The target was S-adenosylmethionine decarboxylase proenzyme from candidate-phyla bacteria: MREQALGRHLIVEVFDADPSLLNDAQALEQLLLDAARAAHATVIQSVFHQFSPYGVSGVVVIAESHLAIHTWPEYGYAAIDIFTCGPKMDLDAAIEVIRAGLGGRIFQIEIRRGQGVQSFQCAVGA

The starting design was an antibody Fv (heavy and light chains prefixed H: and L:, each numbered sequentially; target residues unprefixed): VH: EVQLVESGGVVVQPGGSLRLSCAASGFTFSDVAMSWVRQAPGKGLEWVSLILPARGTTYYADSVKGRFTISRDNSKNSLYLQMSSLRAEDTALYYCASIKPFMSGFEREAEIVWGKGTTVTVSS VL: DIQMTQSPSSLSASVGDRVTITCQASQVIGEALNWYQQKPGKAPKLLIYDASTLQTGVPSRFSGSGSGTDFTFTISSLQPEDIATYYCQQTGTFTWTFGPGTKVDIK

Structure prediction before any mutation:
């Protein structure tokens, strides 16, 4: 079976997480850096912003694309996405780090991106 | 129109107890965080307590921890502050505030609404 | 708890003057800082959130800047209606802390 997707995009929802942790930009930055490392990603940089009066958005840029988070501490909820452009990343390991660090209940869906983009090039062979 | 009306402030003796109430109207009370902030006569603002909307997680200033309890009753659109072991330094105008953070639901602006306050006097 | 300081504690200025108030946090809070205006006998009013973002409806003569631990609030051209006490507030934790306030008067 030919793989023709350009990337894997994991959509993660975390429910019933600790509001204090969801409002802690430094802790969340460290958590996503740890998740990236557990997934064997090459970290390039990270940017995290703490909103007033509360809430955090952040992104970890990796050579393989990114991990991103946005939190609603008032609801104990975080939205996380992980995008990778190849099969080398261990997304299960990344999710386990996130689960262990945030607690709560996790719901996840994987979306394959760019499916079919390269199929035209496969037809060029003689 | 969003309105917050505090009540229950009275003169009380040191060591006494008192419950403040804050009646809310004009918004979906169950969706927002609520806070108490106090201001002693001639002094600055002092945050007292916060309660979050969903699971009702509470936070307290060190100065009141163990003595004050914040609670909410979403069915009555009401916020409460149960105060005990009152001290002279608890004398203040107590404000109720409703807080929508910048990233709450579809709202992209912080909105903080204050009541007019209710005066608590702890007379030694 | 995070301690906040403000400077000066009070000031007097003429209409049209530039007014600057500073605020310092005891630990890094990024940009999680609000500025409030409180007029005598009134509840506080939020002017600036996220250190530099003007609340809707607030005049453009008000501005804020800074990050980390050091923050500045500026009134570019003081008006008579700006007589008030101004407070900073850190929101980097759920145990919020206000600065002690800066009283601004017209001379």
């Amino acid at each position: 079976m030919r793989e023709q997707a350009l990337g894997r995009h994991l959509i993660v929802e975390v429910f019933d997480a600790d509001p204090s942790l969801l409002n802690d930009a430094q802790a969340l930055e460290q958590l996503l850096l740890d998740a990236a490392r557990a997934a064997h990603a090459t970290v390039i940089q990270s940017v995290f912003h703490q909103f007033s009066p509360y809430g955090v958005s952040g992104v970890v840029v990796i050579a393989e694309s990114h991990l991103a988070i946005h939190t609603w501490p008032e609801y104990g909820y975080a939205a996380i996405d992980i995008f990778t452009c190849g099969p080398k990343m261990d997304l299960d390991a990344a999710i386990e780090v996130i689960r262990a660090g945030l607690g709560g209940r996790i719901f996840q869906i994987e979306i394959r991106r760019g499916q079919g983009v390269q199929s035209f090039q496969c037809a060029v062979g003689a | 129109e969003v309105q917050l009306v505090e009540s229950g402030g009275v003169v009380v003796q040191p060591g006494g107890s008192l419950r403040l109430s804050c009646a809310a109207s004009g918004f979906t009370f169950s969706d927002v965080a609520m806070s108490w902030v106090r201001q002693a006569p001639g002094k600055g603002l002092e945050w007292v307590s916060l309660i979050l909307p969903a699971r009702g997680t509470t936070y307290y200033a060190d100065s009141v921890k163990g003595r004050f309890t914040i609670s909410r009753d979403n069915s009555k659109n009401s916020l409460y502050l149960q105060m005990s072991s009152l001290r002279a330094e608890d004398t203040a105008l107590y404000y109720c505030a409703s807080i929508k953070p910048f990233m709450s639901g579809f709202e992209r602006e912080a909105e903080i609404v204050w009541g007019k306050g209710t005066t608590v006097t702890v007379s030694s | 708890d995070i301690q906040m300081t403000q400077s000066p504690s009070s000031l007097s200025a003429s209409v049209g003057d530039r007014v600057t108030i500073t605020c310092q946090a005891s630990q890094v809070i990024g940009e999680a800082l609000n500025w409030y205006q409180q007029k005598p006998g009134k509840a506080p009013k939020l002017l600036i959130y996220d250190a530099s973002t003007l609340q809707t409806g607030v005049p453009s003569r008000f501005s804020g800047s800074g990050s980390g631990t050091d923050f500045t609030f500026t009134i570019s051209s003081l008006q008579p209606e700006d007589i008030a006490t101004y407070y900073c507030q850190q929101t980097g934790t759920f145990t919020w802390t206000f600065g002690p306030g800066t009283k601004v008067d017209i001379k």

Binding was never measured, and all structures and outcomes described here came from a structure prediction model.

## Round 1: L:Phe94→Leu

In CDR-L3, L:Phe94 lay against Pro19, Ser20, Asn23, Tyr54 and Pro73 of the target. When it was replaced by leucine, predicted affinity decreased, and the starting design remained the template for further substitutions. The variant could not be placed reliably on the target, but leucine probably covered this broad patch less well than an aromatic ring.

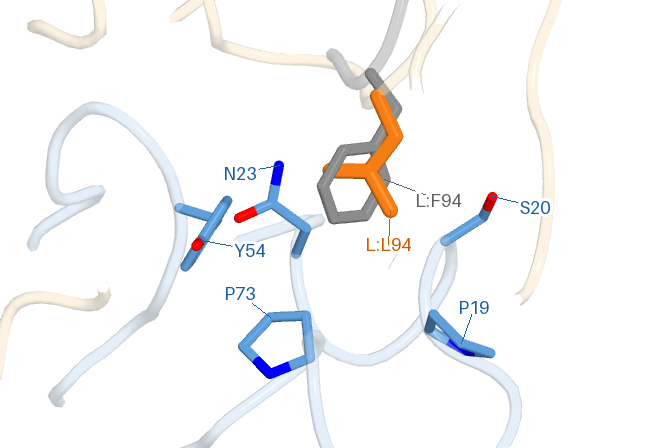
L:Phe94→Leu, with the old side chain in gray, the new one in orange, and target residues Pro19, Ser20, Asn23, Tyr54 and Pro73 in blue. Dashes in these pictures mark polar contacts in a single prediction; the description keeps to bonds found in a majority of the models.

## Round 2: L:Glu31→Thr and L:Phe94→Asp

The same phenylalanine became aspartate, while threonine replaced L:Glu31, a CDR-L1 residue that touched and hydrogen-bonded to His49. This variant was expected to bind far more weakly than the template and was discarded. No dependable complex emerged. A charge among proline and tyrosine rings was plausibly costly, although the shorter side chain facing His49 may also have contributed.

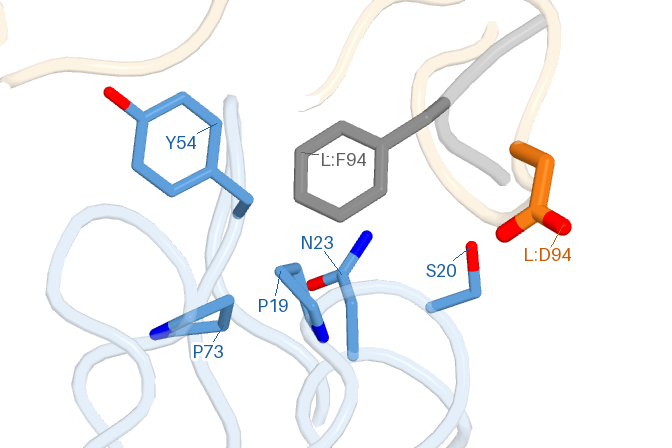
L:Phe94→Asp, superimposed on the earlier design's pose, near Pro19, Tyr54 and Pro73.

## Round 3: H:Leu52→Pro and L:Asp50→Lys

H:Leu52 in CDR-H2 rested on Pro19 and Glu74, while L:Asp50 in CDR-L2 touched Phe51 and Ser52 and bonded to the Ser52 backbone. With proline and lysine in their places, modelled binding weakened sharply, and the template stood. The binding geometry was unresolved. Proline may have distorted its loop, and lysine may have been too long or unsuitably charged for the Ser52 site.

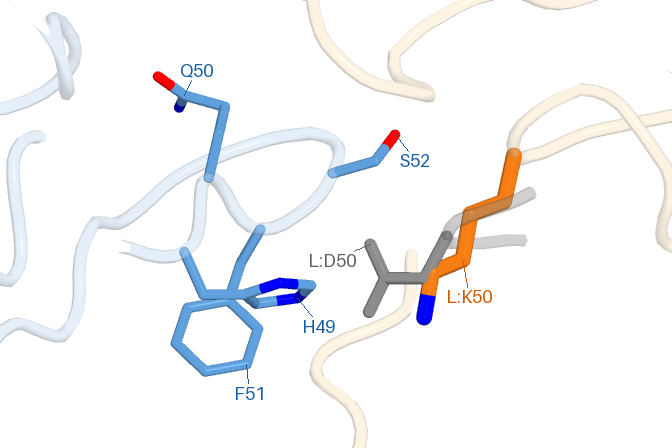
L:Asp50→Lys beside His49, Gln50, Phe51 and Ser52.

## Round 4: L:Asp50→Asn

The aspartate facing Phe51 and Ser52 was next exchanged for its neutral amide. Predicted affinity was maintained, and the template was left unchanged. Asparagine preserved the packing and the backbone hydrogen bond, suggesting that size and polarity mattered more here than charge. Elsewhere, H:Arg108 displaced H:Met103 on Phe51, and H:Ala110 met Pro53.

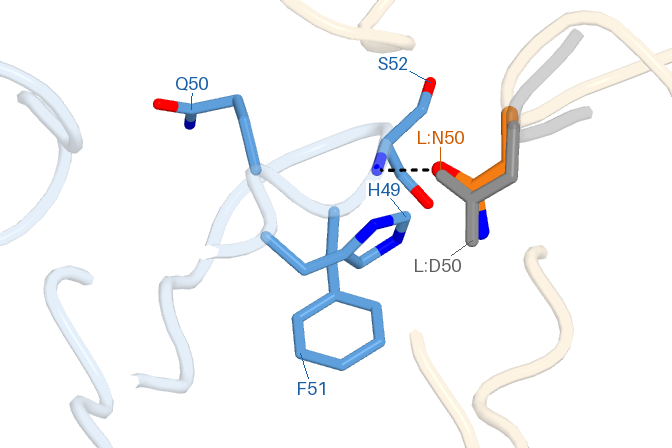
L:Asp50→Asn beside His49, Gln50, Phe51 and Ser52.

## Round 5: H:Pro101→Val and L:Ala32→Val

Valines replaced H:Pro101 in CDR-H3, which lay on Pro53 and Tyr54, and L:Ala32 in CDR-L1, which touched Gln50. The variant was expected to bind more strongly and became the template.

H:Val101 kept the proline's partners, whereas L:Val32 extended its reach to Phe51 and Ser52. The shifts of round 4 recurred, H:Arg108 also bonded to the Tyr54 backbone, and L:Glu31 lost its bond to His49. Fuller packing along the target's Phe51–Tyr54 loop was a likely cause, though neither valine was tested alone.

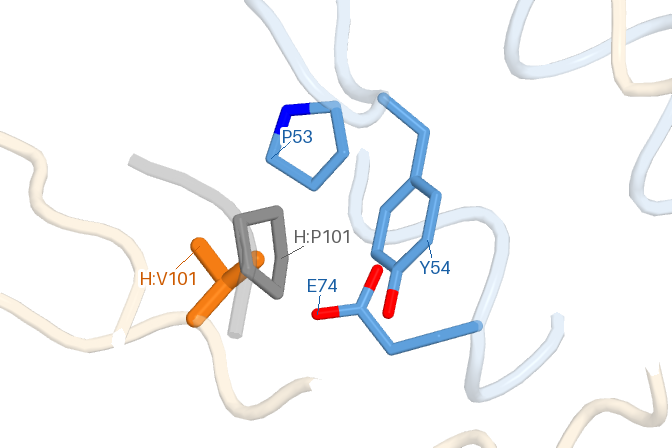
H:Pro101→Val with Pro53, Tyr54 and Glu74.

## Round 6: H:Leu52→Phe and L:Gly92→Tyr

H:Leu52 now touched only Pro19, and L:Gly92 in CDR-L3 bonded through its backbone to Gln50. When both became aromatic, computed binding strengthened, and the pair was carried forward.

H:Phe52 spanned Pro19, Tyr54 and Glu74. L:Tyr92 kept the Gln50 bond, leaned on that residue and added a backbone bond to Asn23. H:Arg108 bonded to the Thr71 backbone. The larger side chains together seemed to outweigh the loss of the H:Ala54–Glu74 and H:Tyr59–Ser20 hydrogen bonds and of H:Ile99 packing against Pro53.

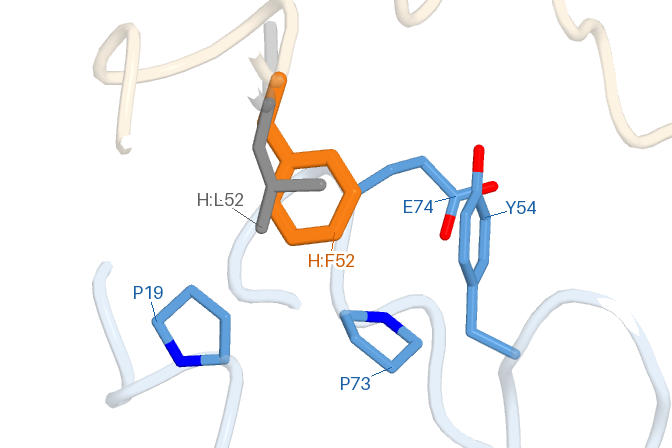
H:Leu52→Phe among Pro19, Tyr54, Pro73 and Glu74.

## Round 7: L:Tyr92→Met

Methionine replaced the new tyrosine that leaned on Gln50. Predicted affinity was essentially unchanged, and the template kept tyrosine. Packing against Gln50 disappeared, but the backbone bonds to Asn23 and Gln50 survived, implying that the ring itself contributed little.

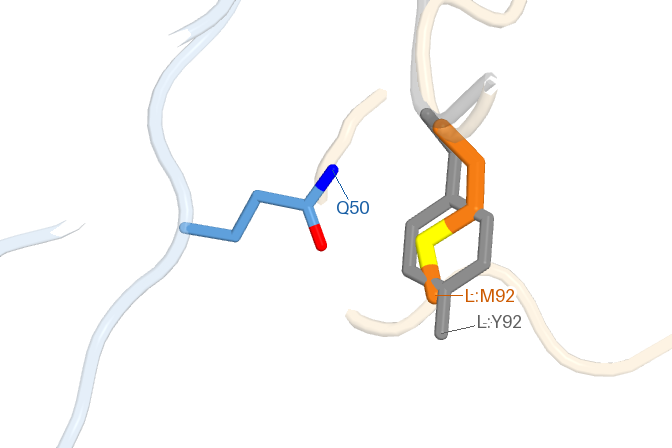
L:Tyr92→Met next to Gln50.

## Round 8: H:Ala33→Ser

H:Ala33 in CDR-H1 only grazed Tyr54. The serine variant was expected to bind more strongly than the template and succeeded it. Serine hydrogen-bonded to Tyr54, and the backbone bond between H:Ala54 and Glu74 returned. Its hydroxyl probably gave the tyrosine a polar partner while adding little bulk.

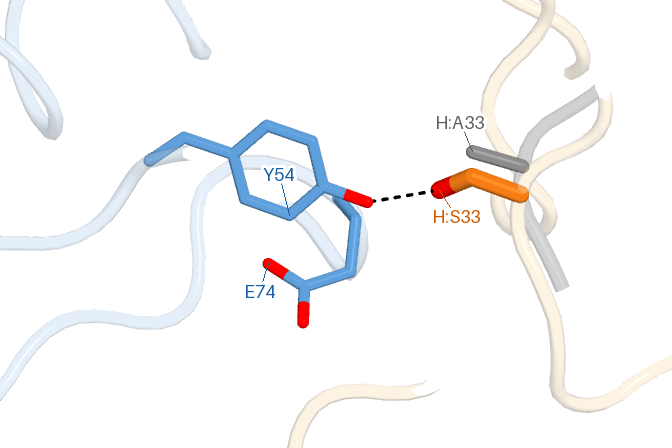
H:Ala33→Ser with Tyr54 and Glu74.

## Round 9: H:Val101→Pro and L:Phe94→Asp

H:Val101, on Pro53 and Tyr54, reverted to proline, and aspartate again replaced L:Phe94 in the patch around Pro19. With these substitutions, modelled binding weakened, and neither was kept.

The proline touched Glu74 instead, and the aspartate made only a hydrogen bond to Ser20. H:Thr57 reached Pro19, H:Tyr59 bonded to Ser20, and L:Thr91 switched its bond from Ser52 to the Pro53 backbone. These contacts apparently could not replace the nonpolar cover lost around Tyr54.

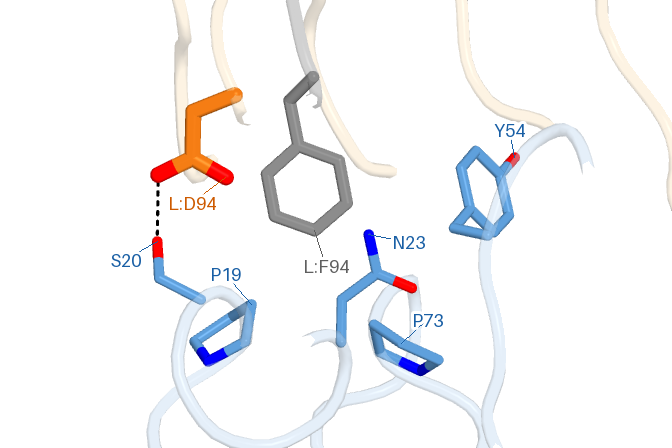
L:Phe94→Asp among Pro19, Ser20, Asn23, Tyr54 and Pro73.

## Round 10: H:Arg108→Tyr and L:Tyr92→Val

H:Arg108 in CDR-H3 lay against Phe51 and bonded to the Thr71 backbone, while the L:Tyr92 ring covered Gln50. The double variant's predicted affinity decreased, so the template was retained.

H:Tyr108 touched Phe51, Ser52 and Pro53 and bonded to the Ser52 and Tyr54 backbones, while L:Val92 kept only the backbone bonds. The contacts did not clearly explain the decline, although the Thr71 bond and a bond from L:Asp50 to the Ser52 side chain were both lost.

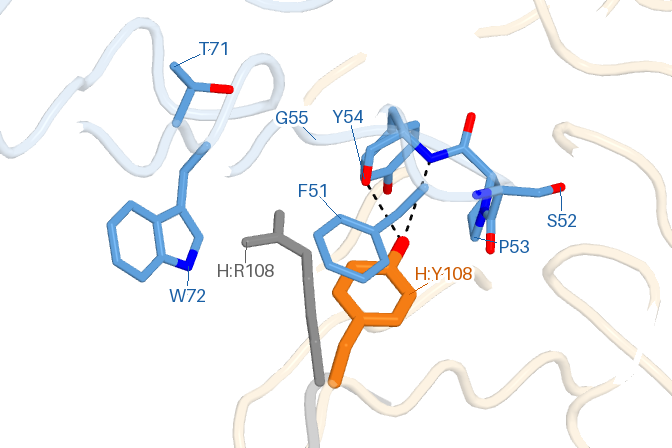
H:Arg108→Tyr with Phe51 through Gly55, Thr71 and Trp72.

## Round 11: H:Phe52→Ser and L:Asp50→Gly

H:Phe52 by now covered Pro19, Tyr54, Pro73 and Glu74, and L:Asp50 touched Phe51 and held Ser52 by both backbone and side chain. The variant with both shortened was expected to bind far more weakly and was set aside. It gave no trustworthy arrangement, presumably because two separate parts of the interface lost support at once.

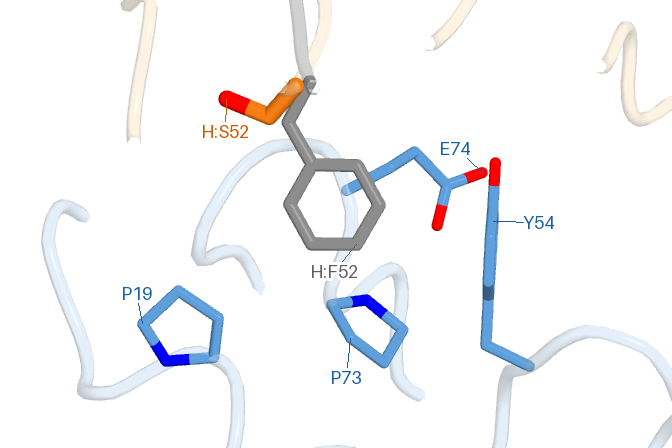
H:Phe52→Ser among Pro19, Tyr54, Pro73 and Glu74.

## Round 12: L:Asn34→Lys and L:Phe94→Leu

L:Asn34 in CDR-L1 hydrogen-bonded to Ser52, and L:Phe94 still occupied its original patch. When lysine and leucine were introduced, computed binding weakened, leaving the template in place.

Lysine lay along Ser52 and Pro53 without the hydrogen bond, L:Thr91 also lost its Ser52 bond, and L:Asp50 left Phe51. Leucine no longer reached Ser20 or Pro73. Its smaller footprint fitted round 1, and the disturbance at Ser52 may have added to the cost.

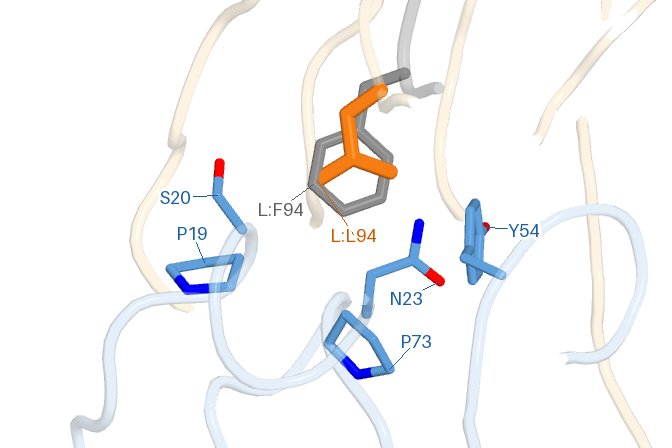
L:Phe94→Leu among Pro19, Ser20, Asn23, Tyr54 and Pro73.

## Round 13: H:Ser33→Phe and L:Tyr49→Asn

Phenylalanine replaced the serine bonded to Tyr54, and asparagine replaced L:Tyr49, a framework residue that just brushed Ser52. Predicted affinity fell steeply, and the pair was rejected. With no reliable complex to inspect, crowding and a lost bond at Tyr54 seemed likely, but a framework effect could not be excluded.

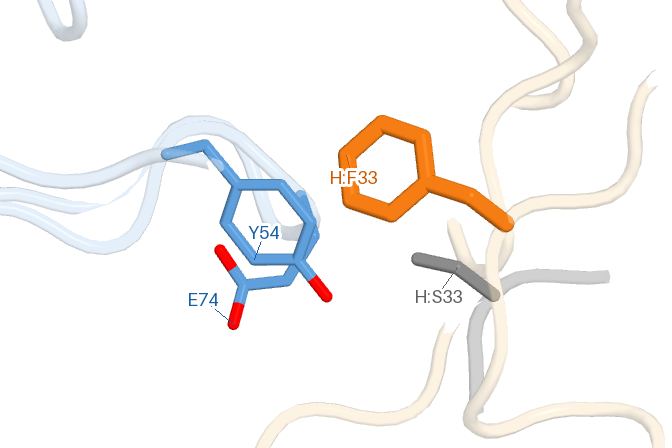
H:Ser33→Phe with Tyr54 and Glu74.

## Round 14: H:Asp31→Glu and H:Pro53→Thr

H:Asp31 in CDR-H1 bonded through its backbone to Tyr75, and H:Pro53 in CDR-H2 rested on Glu74 and Tyr75. The variant was expected to bind less strongly than the template and was not adopted.

Glutamate preserved the backbone bond, but threonine touched only Tyr75. Lost packing on Glu74, or a more flexible loop, may have outweighed a new bond from L:Thr91 to the backbone of the target's Pro53.

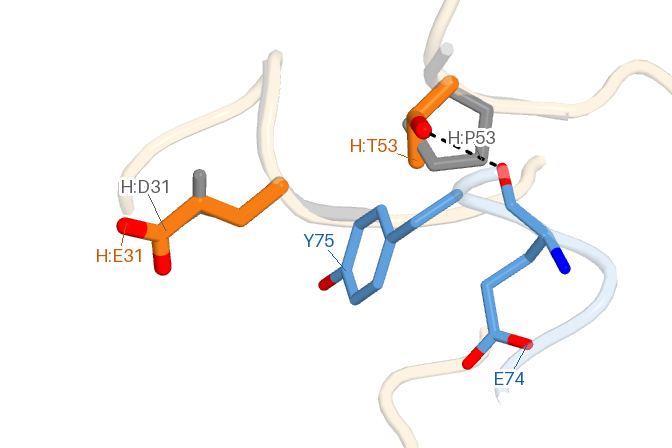
H:Pro53→Thr and H:Asp31→Glu beside Glu74 and Tyr75.

## Round 15: L:Leu33→Tyr and L:Trp96→Met

L:Leu33 in CDR-L1 scarcely reached Ser52, whereas L:Trp96 in CDR-L3 lay on Pro53 and Tyr54. With both substituted, modelled binding persisted at about the same level, and the template stayed as it was.

The tyrosine made no lasting contact, and methionine kept both of the tryptophan's partners, suggesting that a flexible nonpolar side chain sufficed. H:Ile99 regained Pro53, while L:Asp50 lost its bond to the Ser52 side chain.

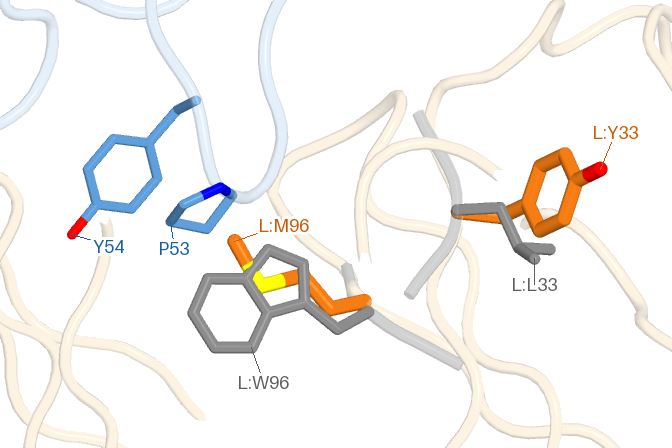
L:Trp96→Met and L:Leu33→Tyr with Pro53 and Tyr54.

## Round 16: H:Ser33→Gln and L:Asp50→Asn

These substitutions altered the serine bonded to Tyr54 and the aspartate engaging Phe51 and Ser52. Predicted affinity decreased greatly, and neither was carried forward.

Glutamine still bonded to Tyr54. Asparagine kept the Ser52 backbone bond but left Phe51, and both it and L:Thr91 lacked bonds to the Ser52 side chain. Because asparagine had been tolerated in round 4, albeit on an earlier template, glutamine's bulk was the likelier cause, perhaps by displacing the target loop.

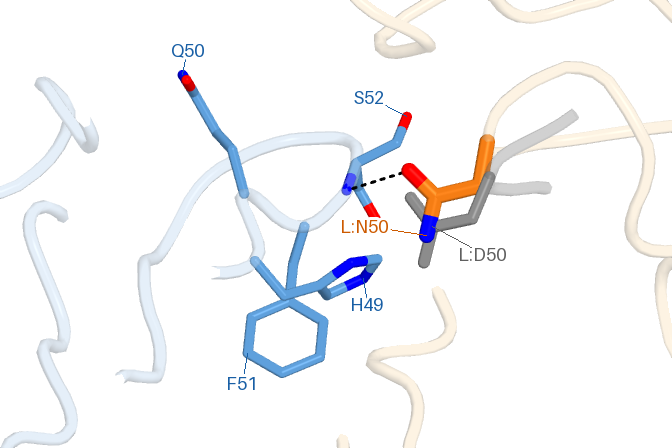
L:Asp50→Asn beside His49, Gln50, Phe51 and Ser52.

## Round 17: H:Tyr59→Ile and L:Val32→Asn

H:Tyr59 in CDR-H2 lay at the fringe of Pro19 and Ser20, and L:Val32 sat against Gln50 and Ser52. The variant was expected to show weaker binding than the template and was dropped.

Isoleucine had no stable contact. Asparagine touched Gln50 and bonded to its backbone but left Ser52. Although L:Thr91 closed against Ser52, L:Asn34 lost its bond there and the L:Tyr92 ring left Gln50, so the new bond may have come at its neighbours' expense.

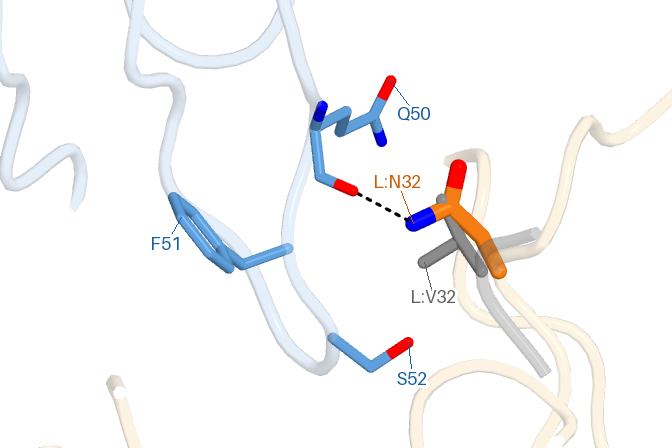
L:Val32→Asn with Gln50, Phe51 and Ser52.

## The resulting design

The best design was the template established in round 8: VH: EVQLVESGGVVVQPGGSLRLSCAASGFTFSDVSMSWVRQAPGKGLEWVSLIFPARGTTYYADSVKGRFTISRDNSKNSLYLQMSSLRAEDTALYYCASIKVFMSGFEREAEIVWGKGTTVTVSS VL: DIQMTQSPSSLSASVGDRVTITCQASQVIGEVLNWYQQKPGKAPKLLIYDASTLQTGVPSRFSGSGSGTDFTFTISSLQPEDIATYYCQQTYTFTWTFGPGTKVDIK

It carried H:Ala33→Ser, H:Leu52→Phe, H:Pro101→Val, L:Ala32→Val and L:Gly92→Tyr. Its predicted binding was far stronger than that of the starting design, with moderate confidence in the modelled interface.

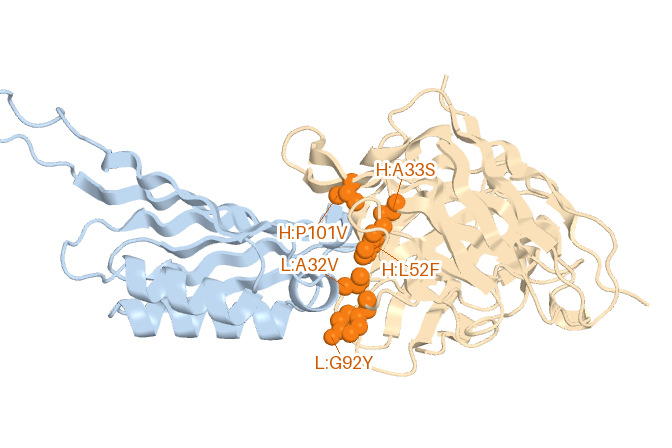
The final complex, with the target in pale blue, the binder in pale orange and side chains differing from the start as orange spheres.

The predictions favored a binder that enclosed the target's Phe51–Tyr54 loop. Ser52 was best served by compact hydrogen-bonding partners at L:Asn34, L:Asp50 and L:Thr91, with L:Val32 packed alongside. Pro53 and Tyr54 took nonpolar cover from H:Val101 and L:Trp96, and Tyr54 a small hydroxyl partner in H:Ser33. The aromatic rings of H:Phe52 and L:Phe94 bridged Pro19, Tyr54 and Pro73. Around this core, H:Arg108 linked Phe51 to the Thr71 backbone, H:Pro53 rested on Glu74 and Tyr75, and H:Arg55 formed a salt bridge with Asp16.

Methionine was tolerated at L:92 and L:96, as was asparagine at L:50 in the starting design. The predictions disfavored variants with smaller or charged replacements for the two phenylalanines, bulk at H:33, or lysine beside Ser52, although most of this evidence came from paired substitutions. New hydrogen bonds appeared useful chiefly when they left the existing packing and the bonds to Ser52 intact.